# Shaping a nanobody against an MRG domain

A lone phenylalanine sits among the helices and loops of this binding site, offering a flat, oily ring in largely polar surroundings. The target is an MRG domain-containing protein from Pentapetalae, and the binder is a nanobody. Every structure and binding outcome here is computed, not measured.

Target sequence: MHLGKLVLLPRSPTVDGLLSQYSDYRLQKDGMISDSLREILSGLQRYFDKALYALLLYKNEREQYQEVITGVTYPSFVYGAEHLLRLFVKLPEMLRHANIEEETVTVLRQELQDFLRFLLKNQTSFFSSTYVDAKGSSAC

Starting nanobody: QLQLVESGGGLVQAGGSMRLSCAASGTTSNLYMGWHRQAPGKQRELVAKIRGGSTTYDDSVKGRFTISRDNTKNTVYLQMNSLKVEDTAVYYCAAGSPWSDRVGYWGQGTQVTVSS

Co-folded model of the target and the binder:
């Protein structure tokens, strides 16, 4: 029996939403969005969507995933910062196995660090303490 | 949570014209917007997309279809001219993030039927 807690889905903001807020923040700060930053945010979203079910979800979360991900919906439009942070824990190992040039990894690491600082600065907005029981009590 | 509502579909004779509209429920000024279609027994396919000032069309509709956007009304349009029987499909409005072609929001779809 799993005694884990589940976040309510869809999150507010979703991963797509918080990446959009970060993009707006960088536009205001830097005056433009570089092609490099746009590629990094796009890649992060794609990795999140691909990795969520297999690598980022605990077993007790997989039933919830199947209820909310219905074939035309990407996880980044449903899940939020709580699950996105799990990707950052996995990233060092994931980057070691990727065929990515060291120069690109250095740029990626710096941009991801800047993004994490943004998340921490705004953590009240992005993280929730609202959870549901893993035993399917969401039927209420 | 963005909602998209299509309108303007129906029955039209081959060679005719039709205009589809898609109203968005909120401010989406920097969103990728597009139209996709799904014919019976086929996969949903991109018809046209607009991002900022750039437009892209599937080759099968170039010169016949025009996508446009009215940001003051949060509305996207698809003008369809010189319609062919093979244009018969359910047409879906789509919206996604400004940095990718991933669709995050779909409308319910509107049927377009082109008769000979």
């Amino acid at each position: 029996m799993h005694l884990g807690k589940l976040v309510l889905l869809p999150r507010s903001p979703t991963v797509d939403g918080l990446l959009s807020q970060y993009s707006d923040y960088r536009l205001q700060k830097d005056g433009m969005i570089s092609d490099s930053l746009r590629e990094i945010l796009s890649g992060l979203q794609r990795y999140f969507d691909k990795a969520l079910y297999a690598l980022l979800l605990y077993k007790n979360e997989r039933e919830q995933y199947q209820e909310v991900i219905t074939g035309v919906t990407y996880p980044s439009f449903v899940y939020g910062a709580e699950h996105l942070l799990r990707l950052f824990v996995k990233l060092p190992e994931m980057l070691r196995h990727a065929n990515i040039e060291e120069e690109t990894v250095t740029v990626l690491r710096q941009e991801l660090q800047d993004f994490l600082r943004f998340l921490l600065k705004n953590q009240t907005s992005f993280f929730s303490s609202t959870y549901v029981d893993a035993k399917g009590s969401s039927a209420c | 949570q963005l909602q998209l509502v299509e309108s303007g579909g129906g029955l039209v004779q081959a060679g005719g014209s039709m205009r589809l509209s898609c109203a968005a429920s909120g401010t989406t000024s920097n969103l990728y917007m597009g139209w996709h279609r799904q014919a019976p027994g086929k996969q949903r396919e991109l018809v046209a997309k607009i991002r900022g000032g750039s437009t892209t069309y599937d080759d099968s509709v170039k010169g016949r279809f025009t996508i446009s956007r009215d940001n003051t009304k949060n509305t996207v349009y698809l003008q369809m001219n010189s319609l062919k029987v093979e244009d018969t499909a359910v047409y879906y409005c789509a919206a996604g993030s400004p940095w990718s072609d991933r669709v995050g929001y779909w409308g319910q779809g509107t049927q377009v039927t082109v008769s000979s």

Numbering runs sequentially along each chain, without an antibody scheme. Mutations are always in the nanobody, and each trial builds on the current lead, initially the starting design.

1. What do W99→Y and G104→D do together? In the CDR3 loop, W99 rests against target D16, L19, S20, L41 and S42 and hydrogen-bonds to Q45, while G104 grazes target F77. Predicted binding is weaker. No reliable pose emerges, though a charge beside a phenyl ring could be costly.

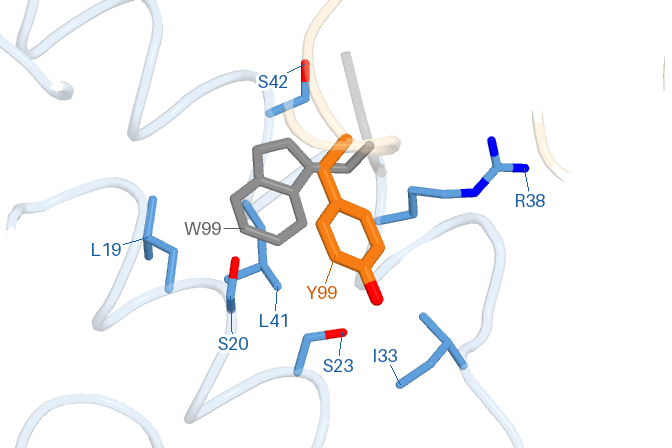
W99→Y is overlaid on the earlier pose near target L19, S20 and L41, with the old side chain gray, the new one orange and target residues blue. Only one of the repeated predictions is pictured each time, with dashes for its possible hydrogen bonds; the text follows the consensus of the predictions, so the two can differ.

2. How about S100→P with R102→K, both in CDR3? S100 brushes target S42 and Q45. R102 forms a salt bridge with target D49, hydrogen-bonds to Y74 and lies against the like-charged R46. Computed binding goes down, and the placement is uncertain. Proline may constrain the loop, or lysine may miss arginine's broader hydrogen bonding.

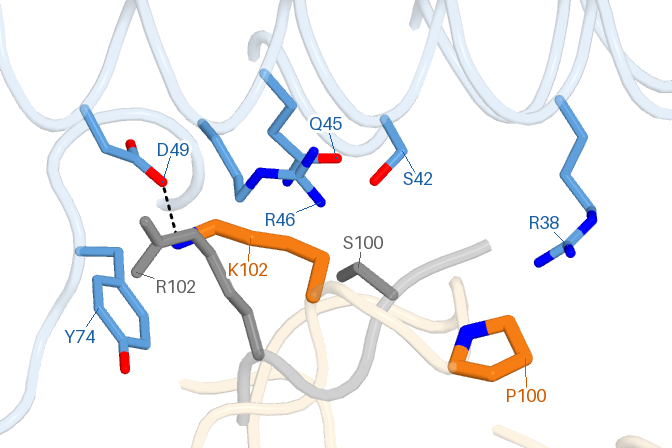
S100→P and R102→K appear with target Q45, R46, D49 and Y74.

3. What follows from S97→N and W99→S? S97, also in CDR3, lightly touches target D16, Q45 and F77, while W99 covers target L19 and L41. Predicted binding is weaker, with no dependable pose. Serine may leave those leucines without a nonpolar partner.

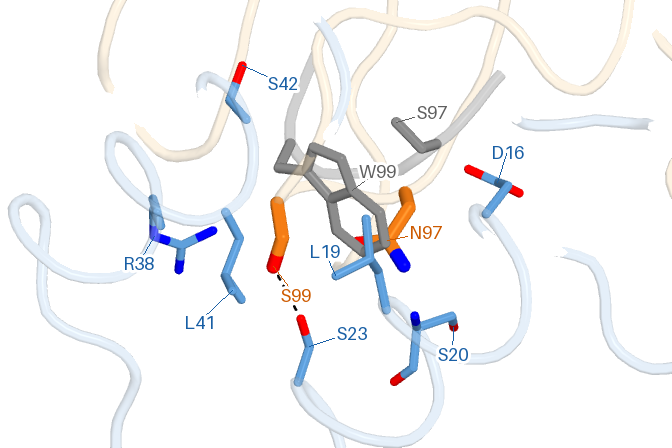
S97→N and W99→S are shown beside target D16, L19 and L41.

4. What if S97→Y and P98→W add two rings to CDR3? S97 only skims the surface, as P98 does at target S20. Computed binding drops. The model cannot settle on a placement, so crowding is only a possible explanation.

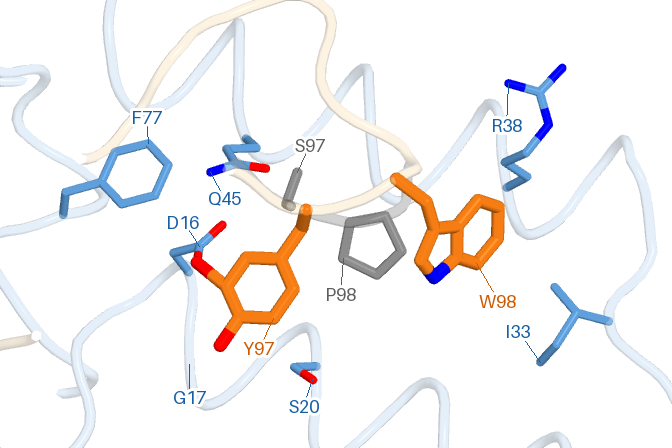
S97→Y and P98→W are drawn with target D16, S20, Q45 and F77.

5. How does W99→Y fare alongside G104→A? W99 lies over the target's leucine pair, and G104 just reaches target F77. Predicted binding is stronger, making this the current lead. Y99 keeps most of the packing and hydrogen-bonds to target D16 and Q45, while A104 sits against target F77. Nanobody Y32 and P98 gain packing, though R102 loses its hydrogen bond to target Y74. Only position 104 differs from trial 1, so alanine outperforms aspartate here, probably because a methyl suits the ring better than a charge.

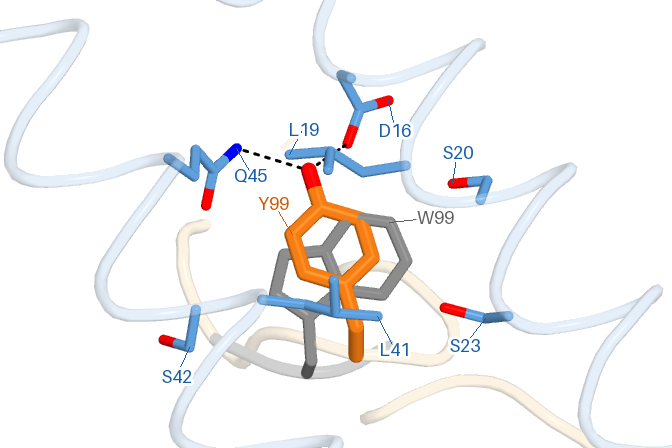
W99→Y is shown among target D16, L19, L41 and Q45.

6. Where do N30→G and R102→Y take the current lead? N30, in CDR1, hydrogen-bonds to target D24. R102 pairs with target D49 and lies along Q45, R46, Y74 and F77. Computed binding falls sharply, leaving no trustworthy pose. Losing either polar link could contribute.

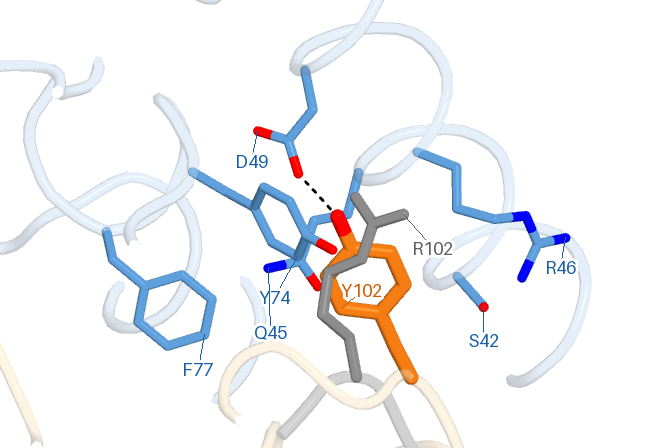
R102→Y appears beside target R46, D49, Y74 and F77.

7. What happens with Y32→Q and Y99→M? Y32, in CDR1, leans on target R38 and hydrogen-bonds to it, while Y99 bonds to target D16 and Q45. Predicted binding is much weaker. The new contacts are unresolved, and the cost could come from removing either tyrosine.

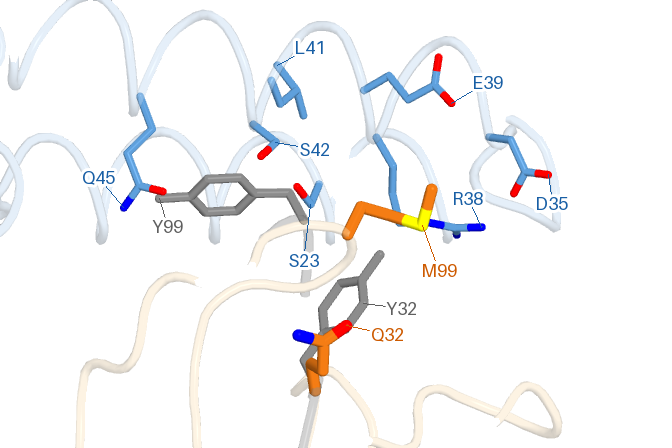
Y32→Q and Y99→M are overlaid on the earlier pose near target R38, L41 and Q45.

8. What is the effect of P98→Q with R102→I? P98 rests on target S20 and S23, and R102 holds the salt bridge to target D49. Computed binding goes down steeply, without a clear pose. Isoleucine cannot replace the charge pair, and losing proline may also loosen the loop.

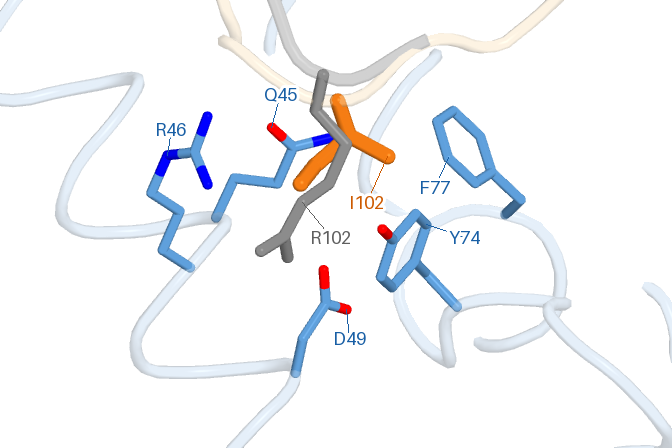
R102→I is overlaid on the earlier pose beside target R46, D49 and Y74.

9. How do S100→A and R102→H compare with the current lead? S100 hydrogen-bonds to target Q45, and R102 reaches target D49. Predicted binding is far weaker. The geometry is uncertain, but alanine lacks a hydroxyl, and the shorter, mostly neutral histidine is probably a poor partner for aspartate.

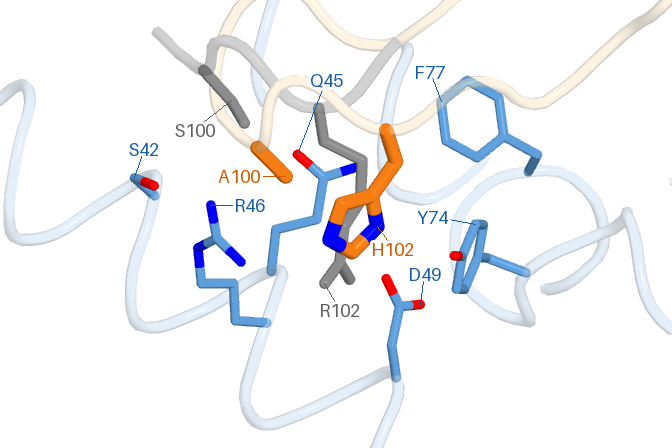
S100→A and R102→H are drawn with target S42, Q45 and D49.

10. What comes of combining Y99→L and R102→Y? Y99 covers target L19 and L41 while bonding to D16 and Q45, and R102 pairs with target D49. Computed binding drops a long way, with no credible placement. The missing salt bridge is again a suspect, although leucine's share cannot be separated.

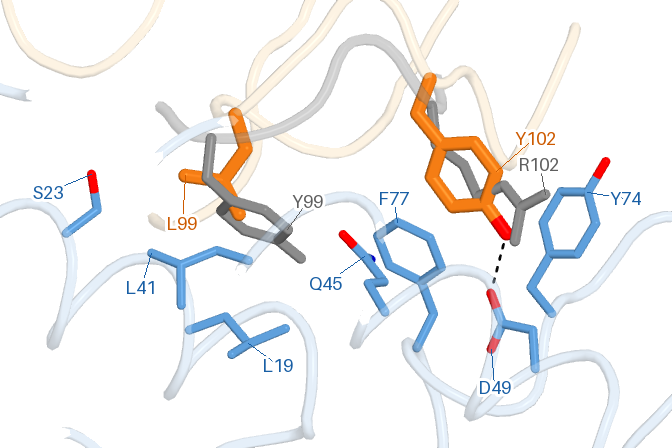
Y99→L and R102→Y appear with target L19, L41, D49 and Y74.

11. What about R51→Y and P98→T? R51, in CDR2, sits near another positive charge, target R38, while P98 contacts target S20 and S23. Computed binding goes up, and both mutations join the current lead. In a shifted pose, Y51 meets target D24 and T98 meets target S20, each with packing and a hydrogen bond. Nanobody S97 gains a bond to target D16, while Y32 loses its packing with target R38. Reduced repulsion and the new bonds may both help.

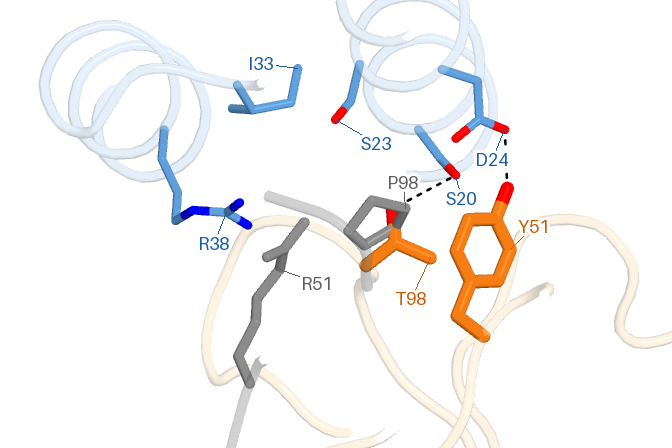
R51→Y and P98→T are shown near target S20, D24 and R38.

12. How does the interface respond to Y51→N and S100→G? Y51 bonds to target D24, while S100 touches target S42 and bonds to Q45. Predicted binding is much weaker, and no firm pose results. Asparagine may lack the reach, while glycine removes a hydroxyl and may leave CDR3 too flexible.

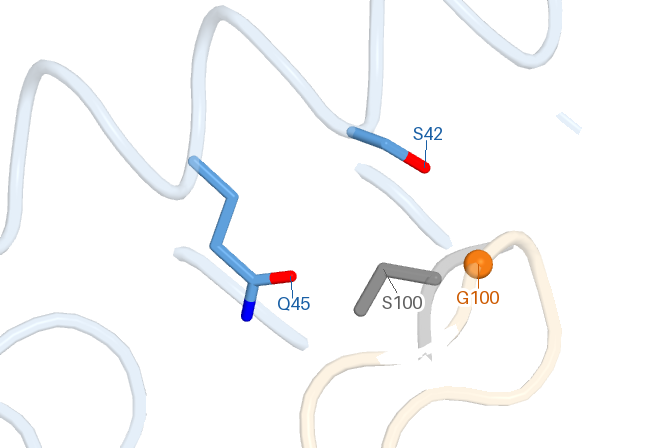
S100→G is drawn beside target S42 and Q45.

13. What do the smaller side chains of Y99→V and A104→G bring? Y99 spans the target's leucines and bonds to its D16 and Q45, and A104 rests on target F77. Predicted binding is stronger, so this becomes the current lead. V99 nestles against target L19, S20 and L41, and G104 makes a backbone-to-backbone hydrogen bond with target T73. Nanobody S97 adds contacts with target Q45 and F77, and nanobody Q1 bonds to the backbone of target V68, although Y51 leaves target D24. Less bulk may let the loop seat more closely.

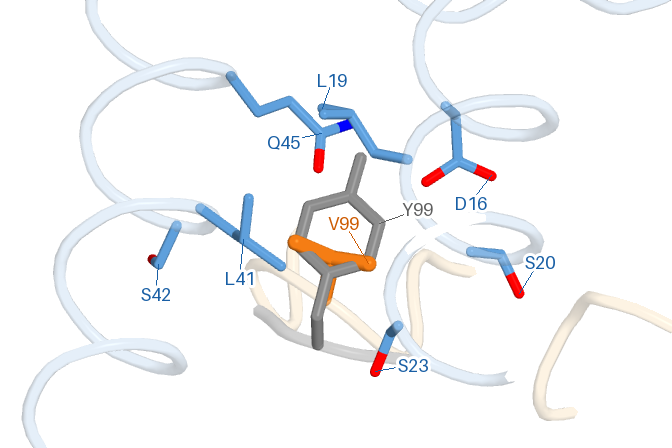
Y99→V appears among target L19, S20, L41 and Q45.

14. What changes with N30→R and V103→A? N30 lies against target S20, and V103, in CDR3, bonds through its backbone to target T73. Computed binding is about the same, and the current lead stays. R30 touches target S20 and Q21 and forms a salt bridge with D24, but A103 makes only glancing contacts and nanobody Q1 loses its bond. The gains and losses may cancel.

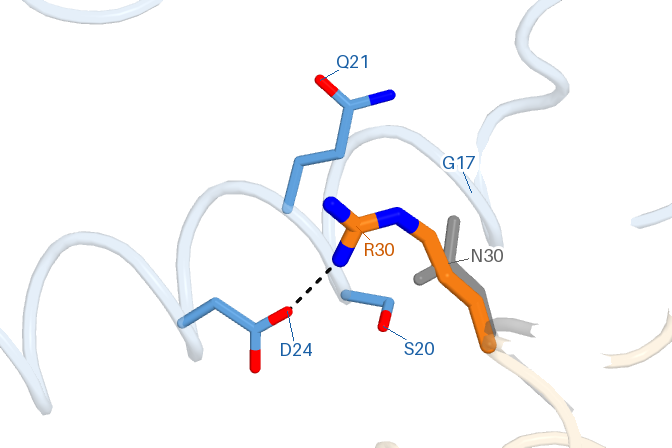
N30→R is shown with target S20, Q21 and D24.

15. How do V99→L and R102→Y play out in this setting? V99 contacts target L19, S20 and L41, and R102 still pairs with target D49. Predicted binding is far weaker. L99 retains both leucine contacts and Y102 packs broadly, but the salt bridge is gone, and nanobody S97 and S100 lose contacts. Packing alone seems unable to replace that network.

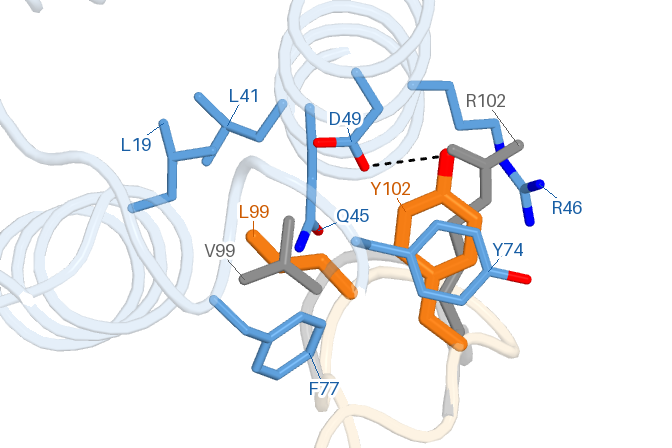
V99→L and R102→Y are drawn with target L19, L41, D49 and F77.

16. What results from S97→V with Y105→F? S97 hydrogen-bonds to target D16 and Q45. Y105, also in CDR3, lies against target V72 and F77 and bonds to the latter's backbone. Computed binding goes down sharply, with no reliable pose. Each mutation removes a hydroxyl, suggesting that at least one of them matters.

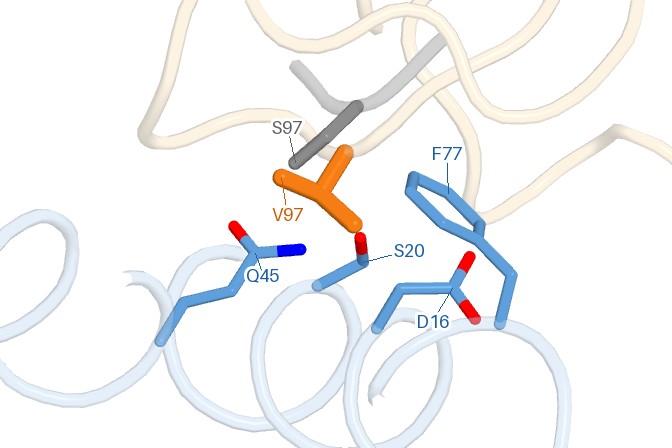
S97→V appears beside target D16, Q45 and F77.

The best design overall comes from trial 13, with a confidently modelled interface and far stronger predicted binding than the start. It carries R51→Y, P98→T and W99→V, with position 104 back at glycine.

Final nanobody: QLQLVESGGGLVQAGGSMRLSCAASGTTSNLYMGWHRQAPGKQRELVAKIYGGSTTYDDSVKGRFTISRDNTKNTVYLQMNSLKVEDTAVYYCAAGSTVSDRVGYWGQGTQVTVSS

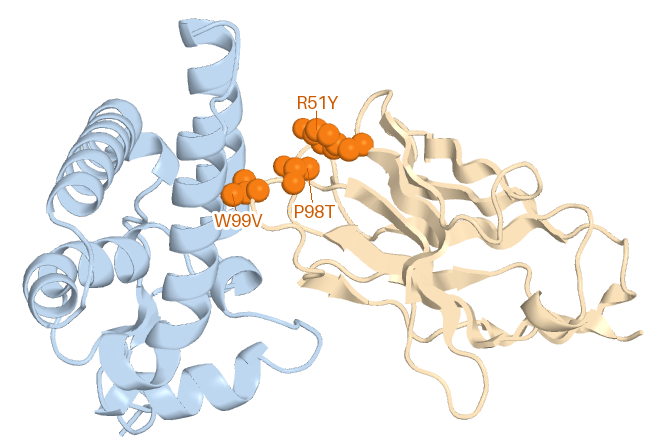
The final complex shows the target in pale blue and the nanobody in pale orange, with side chains that differ from the start as orange spheres.

The predictions favor an interface carried by CDR3. At nanobody position 102 they favor arginine, paired with target D49 despite the nearby R46. Every variant replacing it has weaker predicted binding, though each also carries a second mutation. Position 99 appears to need a nonpolar surface for target L19 and L41, and compact valine suffices alongside glycine at 104.

Around these, the models favor small hydroxyl side chains at 97 and 100 for the patch formed by target D16 and Q45, and tyrosine at 105 against target V72 and F77. Backbone hydrogen bonds from 103 and 104 hold target T73, with nanobody Q1, N30 and L31 adding support elsewhere. Y51 and T98 improve predicted binding as a pair, but neither is among the final design's main contacts.

The predictions argue against aspartate at 104 and, less directly, against paired bulky rings at 97 and 98, a positive charge facing target R38, and stripping the hydroxyls from 97, 100 and 105.